The target is HpaR, the homoprotocatechuate degradation operon regulator from Nocardia.

Target sequence: MAPESLTARLVTASRQLTAAVEAVLAAEQLTVDDWLVVEALAGVDELAMTDLRARTLTSAPTLSRVVDRLATRALLFREVDATDRRRVRLHLSKRGEALHRRVRPLVAEAEQAWSAARPAAEPV

Starting minibinder sequence: MRFVVFRQDGDDLTKLAESSDPNEVRRAISGEENPAEVKSTEPLSQAKEAMDAALDREEALGLPSEEEFILKVISDDGNTLIELQANA

Predicted structure:
């Protein structure tokens, strides 16, 4: 069997991992994009929308929908720039922090199981 | 420096609390006599702790989530230093 290209291996690995993590996140009514935002905010005190886009590599329209969804669930809140009200920084609420603490170990377990099931000669 | 919390219902703003002490704002909006104290000395962190109390109270009352809370930290000169917004 011919070896797959690096691109094919990375894309396939990404899809497999995403599927495993999505199964965990579905119980919490979260998408992977939702989780990437929660995780990015959990690592810092706050993030500007532009920094969040860079960290998650998520399109602006998709990120806006994710932020709105999380805000509706009271998982984050917005800090509005005093001089330009369209500029916002995002903060996890106490509820968002608790969600992250509860869900992160479950995601880590799925990640570890996926990693353990992969062939040893195929790094990611 | 003062902490002010409003509830926004469409175009209507209602001031819920205002104090130079974030613990007094947190207590006023939580509805509890002895709520958890604001631990941080940093103004943004103090504002976040007070906002969390507003969100917790709204959840406990079971009100619709279309309402927003606005928390401002205002300097002695009257300038808004920090403004946080959240949905309940």
């Amino acid at each position: 069997m011919a070896p797959e290209s690096l691109t094919a291996r990375l894309v396939t690995a990404s899809r497999q991992l995403t599927a495993a993590v999505e199964a965990v996140l579905a119980a919490e009514q979260l998408t992977v994009d939702d989780w990437l935002v929660v995780e990015a905010l959990a690592g810092v005190d706050e993030l500007a929308m532009t920094d969040l886009r860079a960290r998650t590599l998520t399109s602006a329209p998709t990120l806006s929908r994710v932020v709105d969804r999380l805000a509706t669930r009271a998982l984050l809140f917005r800090e509005v720039d005093a001089t330009d009200r369209r500029r916002v920084r995002l903060h996890l609420s106490k509820r968002g922090e608790a969600l992250h603490r509860r869900v992160r170990p479950l995601v880590a377990e799925a990640e570890q199981a996926w990693s353990a099931a992969r062939p040893a000669a195929e790094p990611v | 420096m003062r902490f002010v919390v409003f509830r926004q219902d469409g175009d209507d703003l209602t001031k819920l609390a205002e104090s130079s002490d974030p613990n007094e704002v947190r207590r006023a909006i939580s509805g509890e006599e002895n709520p958890a104290e604001v631990k941080s000395t940093e103004p943004l962190s103090q504002a976040k702790e007070a906002m969390d109390a507003a969100l917790d109270r709204e959840e406990a009352l079971g009100l619709p989530s279309e309402e927003e809370f606005i928390l401002k930290v205002i300097s002695d000169d009257g300038n808004t230093l920090i403004e946080l917004q959240a949905n309940a």

All structures and outcomes described here are computed predictions, and none has been confirmed by experiment.

With Q85N, the predicted affinity of the binder for the target falls. Gln85, on the binder's fourth strand, pairs its backbone with that of target Arg78 and rests against target Val80. Asparagine keeps the amide but is one methylene shorter, and may reach Val80 less well. The variant cannot be placed on the target with confidence, so this remains an inference. The starting sequence stays as the working design.

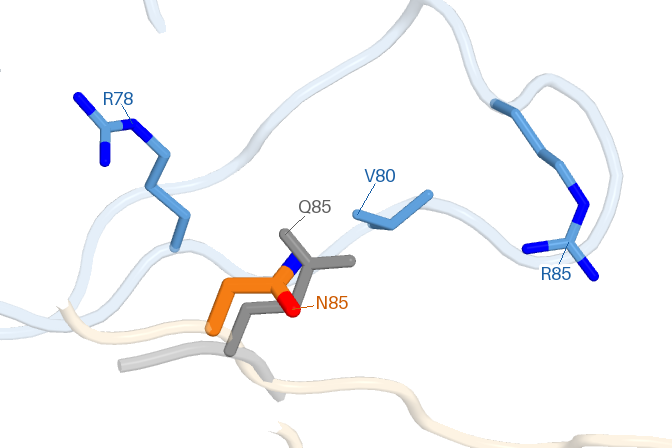
Q85N is shown near target Arg78, Val80 and Arg85, with the old side chain in gray, the new one in orange and target residues in blue. Dashes in these pictures mark polar contacts in a single prediction; the text goes by what most predictions agree on, which may be fewer bonds.

Next to the working design, the I29V candidate is predicted to bind better. Position 29 lies in the binder's first helix, where neither isoleucine nor the smaller valine keeps a steady contact with the target. The contacts therefore do not explain the gain, which may arise within the binder's own fold. I29V is carried forward.

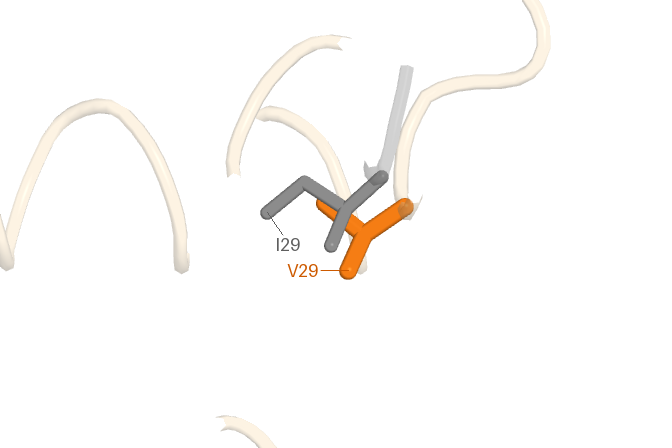
I29V is shown on the binder, with no target residue near enough to draw.

With L55Y/Q85Y, the modelled complex seems more loosely bound. In the binder's second helix, Tyr55 keeps the leucine's contact with target Ala74 and also reaches Ser93. Binder Tyr85 retains the glutamine's contacts and adds a hydrogen bond to target Arg85. Elsewhere, however, binder Leu44, Met51 and Glu83 lose their packing against target His91, Phe77 and Val80, respectively, and binder Arg26 comes near the like charge of target Lys94. The larger rings may shift the binder on the site, although neither can be blamed alone. The pair is dropped.

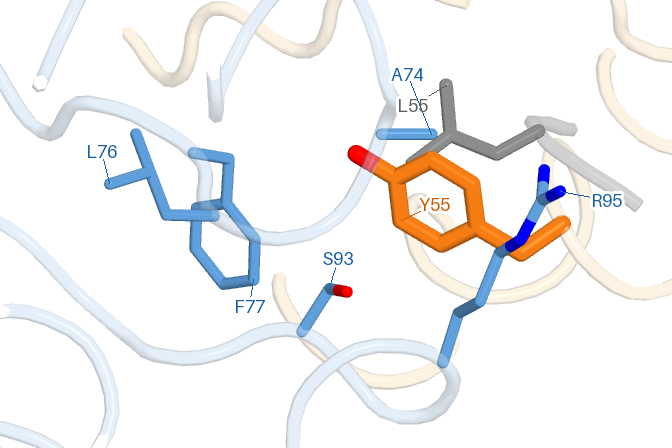
L55Y is shown with target Ala74, Leu76, Phe77, Ser93 and Arg95.

For the E58A candidate, computed binding is much stronger than that of the working design. Neither glutamate nor alanine at this position in the second helix touches the target consistently. Binder Asn87 gains a contact with target Thr72, while binder Leu55 loses its contact with target Ala74, an exchange that hardly explains so large an effect. Alanine favors helical structure and may steady the helix that presents much of the binding surface. E58A joins I29V in the working design.

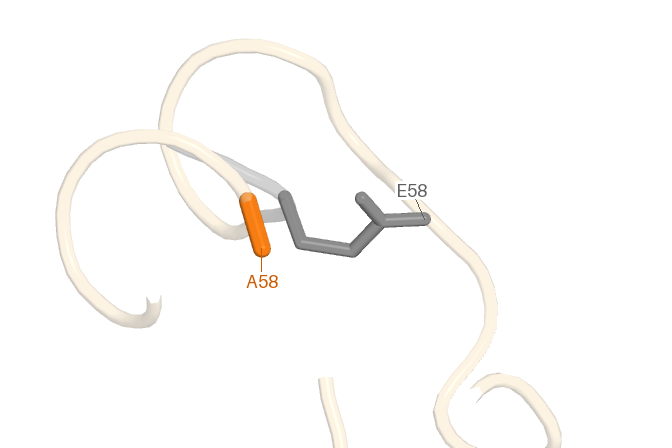
E58A is shown on the binder, with no target residue within drawing range.

With D52Q/Q85E, the expected affinity drops sharply. Gln52, in the binder's second helix, lies against target Lys94 and hydrogen bonds to its backbone, just as aspartate does. Binder Glu85 preserves the strand contacts and adds a salt bridge to target Arg85, but the salt bridge between binder Asp56 and target Lys94 disappears. That loss may contribute, though the effects of the two mutations cannot be separated. Neither is kept.

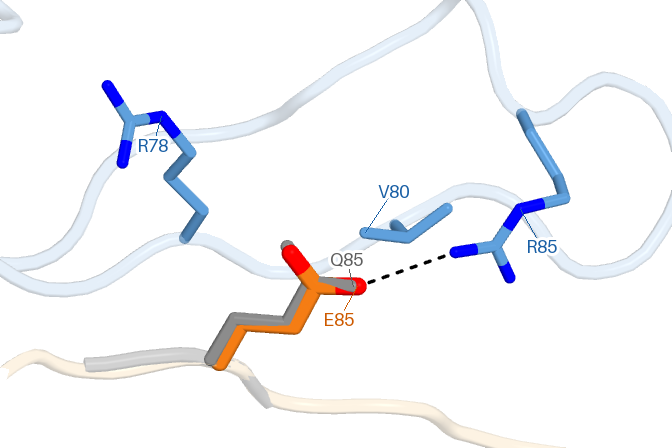
Q85E is shown beside target Arg78, Val80 and Arg85.

Compared with the working design, the D52L candidate is predicted to bind far worse. Binder Asp52 hydrogen bonds to the backbone of target Lys94, whereas leucine, though similarly branched, has no polar side-chain atoms. No reliable binding arrangement emerges for the variant, but a plausible reading is that this spot needs a precisely placed polar group. Aspartate is retained.

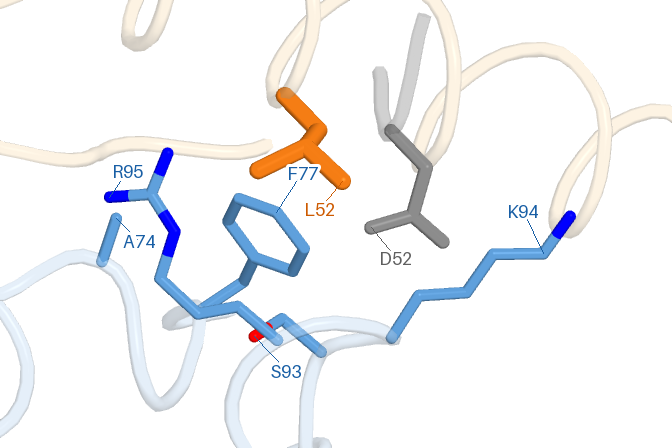
D52L is shown among target Ala74, Phe77, Ser93, Lys94 and Arg95.

With E83D, the predicted complex seems about as tightly bound as before. On the binder's fourth strand, Asp83 reproduces the interactions of the glutamate: backbone pairing and packing with target Val80, and a salt bridge to target Arg85. The long, flexible arginine can presumably adjust to the shorter acid. The working design keeps Glu83.

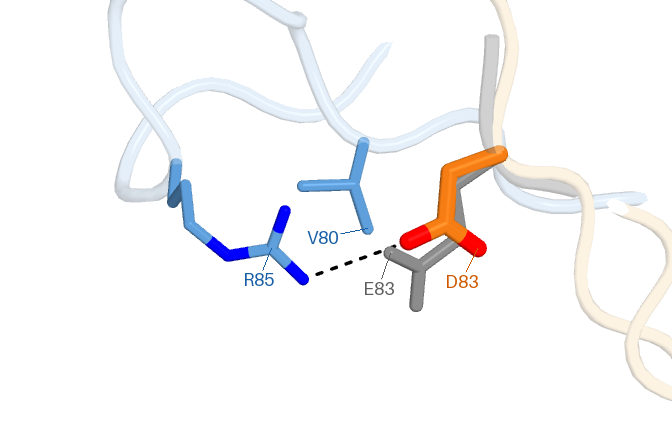
E83D is shown next to target Val80 and Arg85.

The L44Y candidate has weaker computed binding than the working design. Leu44, in the binder's second helix, sits against target His91, and tyrosine both touches and hydrogen bonds to target His91 and Glu79. Binder Leu55 also regains target Ala74. In exchange, binder Lys48 loses its contact with His91, and target Lys94 switches its salt bridge from binder Asp56 to Glu49. The new hydrogen bonds apparently do not repay the rearrangement around the larger ring, and leucine stays.

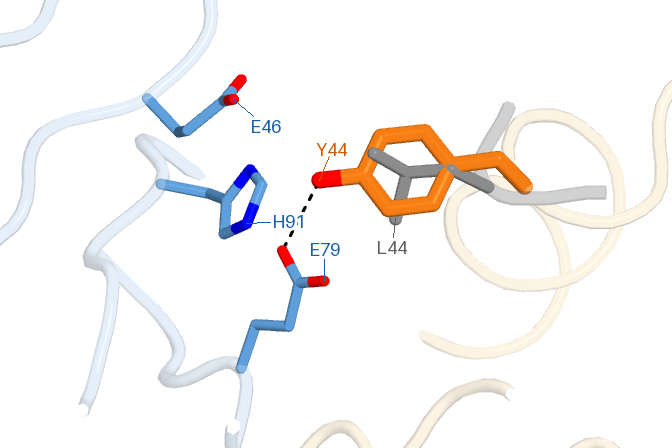
L44Y is shown with target Glu46, Glu79 and His91.

With L84H, the modelled affinity falls steeply. Leu84, on the binder's fourth strand, lies against target Phe77 and Glu79, offering a nonpolar surface to the aromatic ring and the aliphatic part of the glutamate. The flat, polar histidine probably suits that surface poorly, although the variant's position on the target is too uncertain to assign contacts. The mutation is set aside.

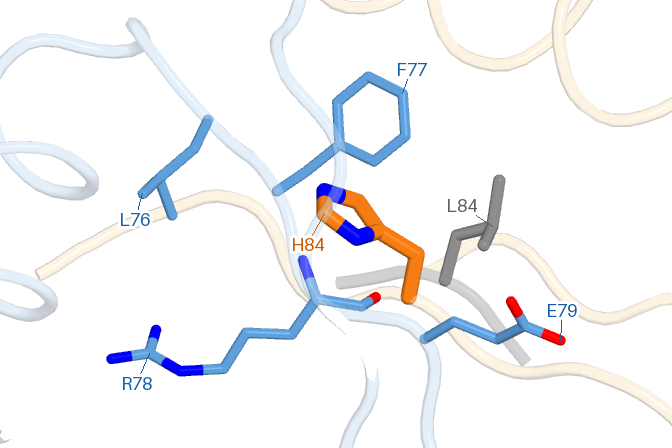
L84H is shown laid onto the earlier design's pose, near target Leu76, Phe77, Arg78 and Glu79.

Relative to the working design, the D52P candidate is expected to bind much worse. Proline removes the carboxylate that binder Asp52 presents to target Lys94, and no dependable pose is found. Because proline lacks a backbone amide hydrogen, it may also distort the second helix where it meets the target. The working design is unchanged.

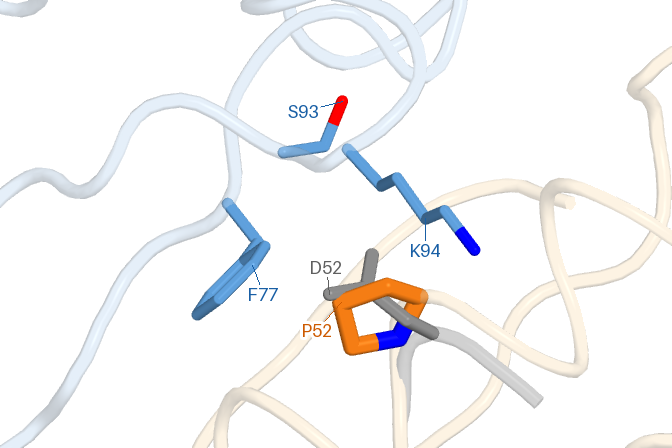
D52P is shown beside target Phe77, Ser93 and Lys94.

With E83Y, the computed complex appears about as tightly bound as that of the working design. Binder Tyr83 maintains the backbone pairing and packing with target Val80, and replaces the salt bridge to target Arg85 with packing and a hydrogen bond. Nearby, binder Gln85 gains a hydrogen bond to target Arg78 and loses its contact with Val80. A negative charge thus seems dispensable at position 83 when the side chain engages Arg85 in another way. The mutation offers no advantage and is not adopted.

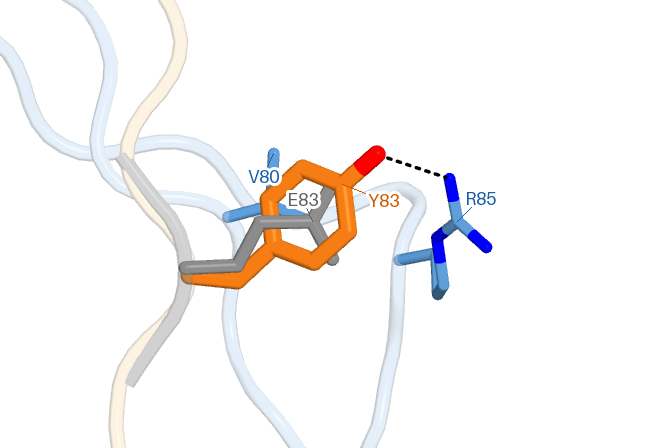
E83Y is shown with target Val80 and Arg85.

For L84W/N87L, predicted binding is far weaker than that of the working design. Both mutations fall on the binder's fourth strand, where Leu84 meets target Phe77 and Glu79, and Asn87 meets target Ala71 and Thr72. Tryptophan may be too bulky for the first site, and leucine may suit the second less well than a polar amide. With no trustworthy model of this complex, the cause remains open, and both mutations are discarded.

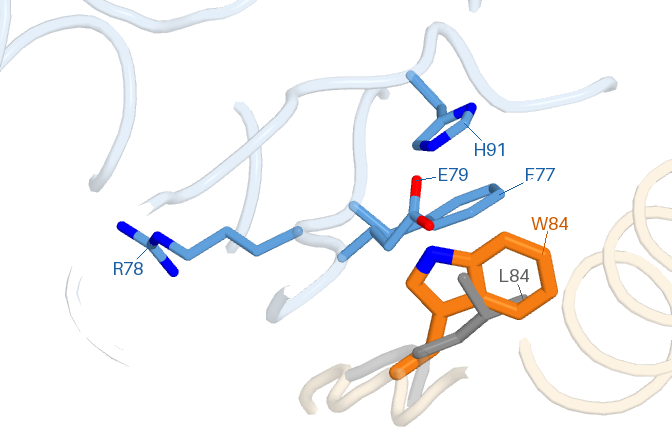
L84W is shown among target Phe77, Arg78, Glu79 and His91.

With A50I/E59Q, the predicted affinity rises. Both positions belong to the binder's second helix. Residue 50 has no persistent target contact as either alanine or isoleucine, while Gln59 stays against target Arg95 and trades the glutamate's salt bridge for a hydrogen bond. This candidate alone cannot show which mutation is responsible. Both enter the working design.

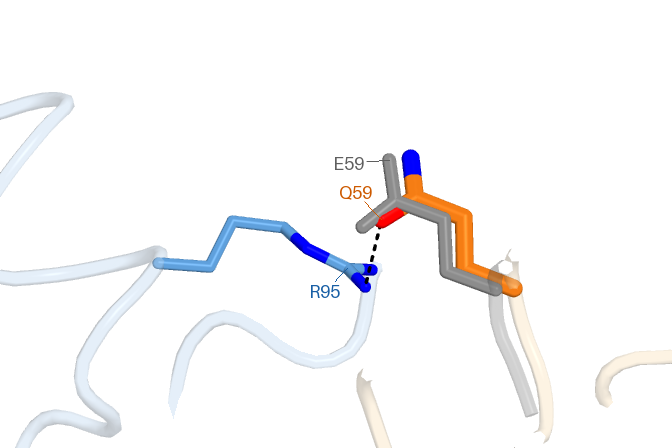
E59Q is shown next to target Arg95.

Set against this working design, the D52T candidate binds far worse in the prediction. Binder Thr52 still touches target Lys94, but lacks the aspartate's hydrogen bond to that residue's backbone and its contact with target Phe77. A small polar side chain is therefore not sufficient. Together with the leucine, proline and glutamine variants, the last of which carries a second mutation, this suggests that the particular length and charge of aspartate suit the site. Asp52 remains.

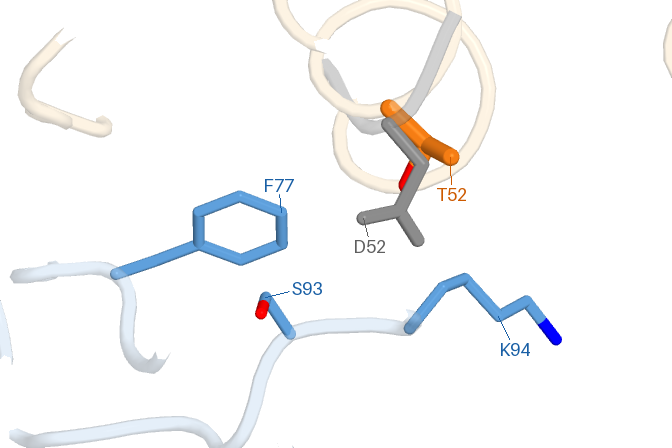
D52T is shown with target Phe77, Ser93 and Lys94.

With Q59E, the modelled complex seems about equally tightly bound. Restoring glutamate at binder position 59 brings back the salt bridge to target Arg95 in place of the hydrogen bond, and the packing persists. Since Ile50 is still present, the reversion points to A50I as the likely source of the earlier gain, perhaps through better packing inside the binder. The working design keeps Gln59.

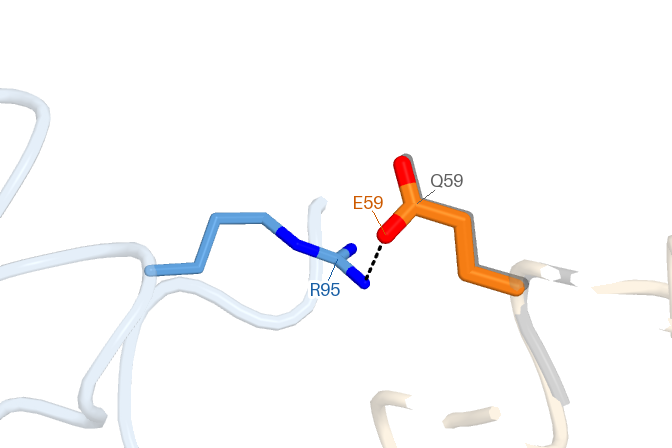
Q59E is shown beside target Arg95.

The S65D candidate has weaker expected binding than the working design. Ser65, in a binder loop, rests against target Thr72, whereas aspartate only grazes it, and binder Asn87 loses its own contact with that threonine. A larger, charged side chain that prefers to stay hydrated may loosen this edge of the interface. Serine is retained.

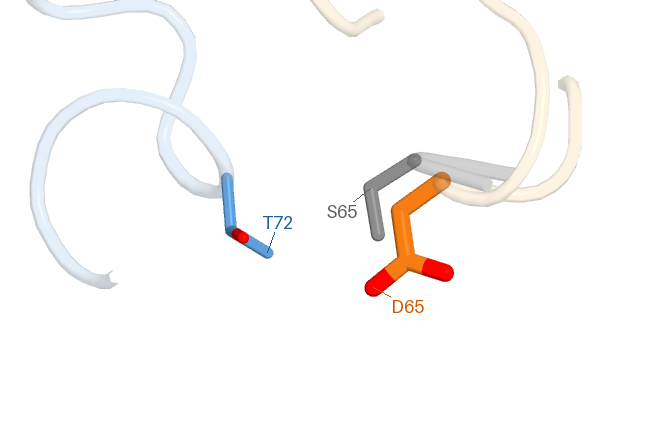
S65D is shown next to target Thr72.

The best design overall carries I29V/A50I/E58A/E59Q and is predicted to bind far better than the starting sequence, with a confidently modelled interface.

Final sequence: MRFVVFRQDGDDLTKLAESSDPNEVRRAVSGEENPAEVKSTEPLSQAKEIMDAALDRAQALGLPSEEEFILKVISDDGNTLIELQANA

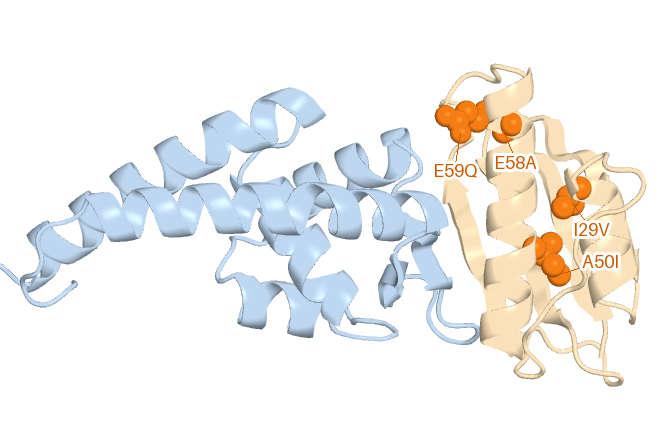
The whole final complex is shown with the target in pale blue, the binder in pale orange and the side chains that differ from the start as orange spheres.

Against this target, the predictions favor a binder that presents a strand and a helix together. On the strand, binder positions 83 and 85 pair with the backbones of target Val80 and Arg78. Position 83 accepts glutamate, aspartate or tyrosine, each of which engages target Arg85, while no candidate that replaces Gln85 does as well as glutamine. Between them, position 84 favors the moderately sized, nonpolar leucine. Binder Ala86 lies against target Phe77, and the small, neutral Asn87 and Ser65 of the binder meet target Thr72.

On the helix, binder Lys48, Met51, Asp52 and Leu55 gather around target Phe77, and binder Leu44 and Lys48 cover target His91. Aspartate at position 52, bonded to the backbone of target Lys94, is the clearest preference, and binder Asp56 pairs with the charge of the same lysine. At position 59, either glutamine or glutamate serves target Arg95. Away from direct contact, the predictions favor binder Val29, Ala58 and probably Ile50, possibly because they support the fold.

The changes they disfavor in the binder are replacing Asp52, shortening Gln85, and introducing histidine at position 84, tyrosine at 44 or aspartate at 65, with more tentative evidence against large aromatic rings at 55, 84 and 85. An added hydrogen bond or salt bridge does not by itself improve predicted binding, particularly when established contacts with target Phe77, His91 or Lys94 are given up for it.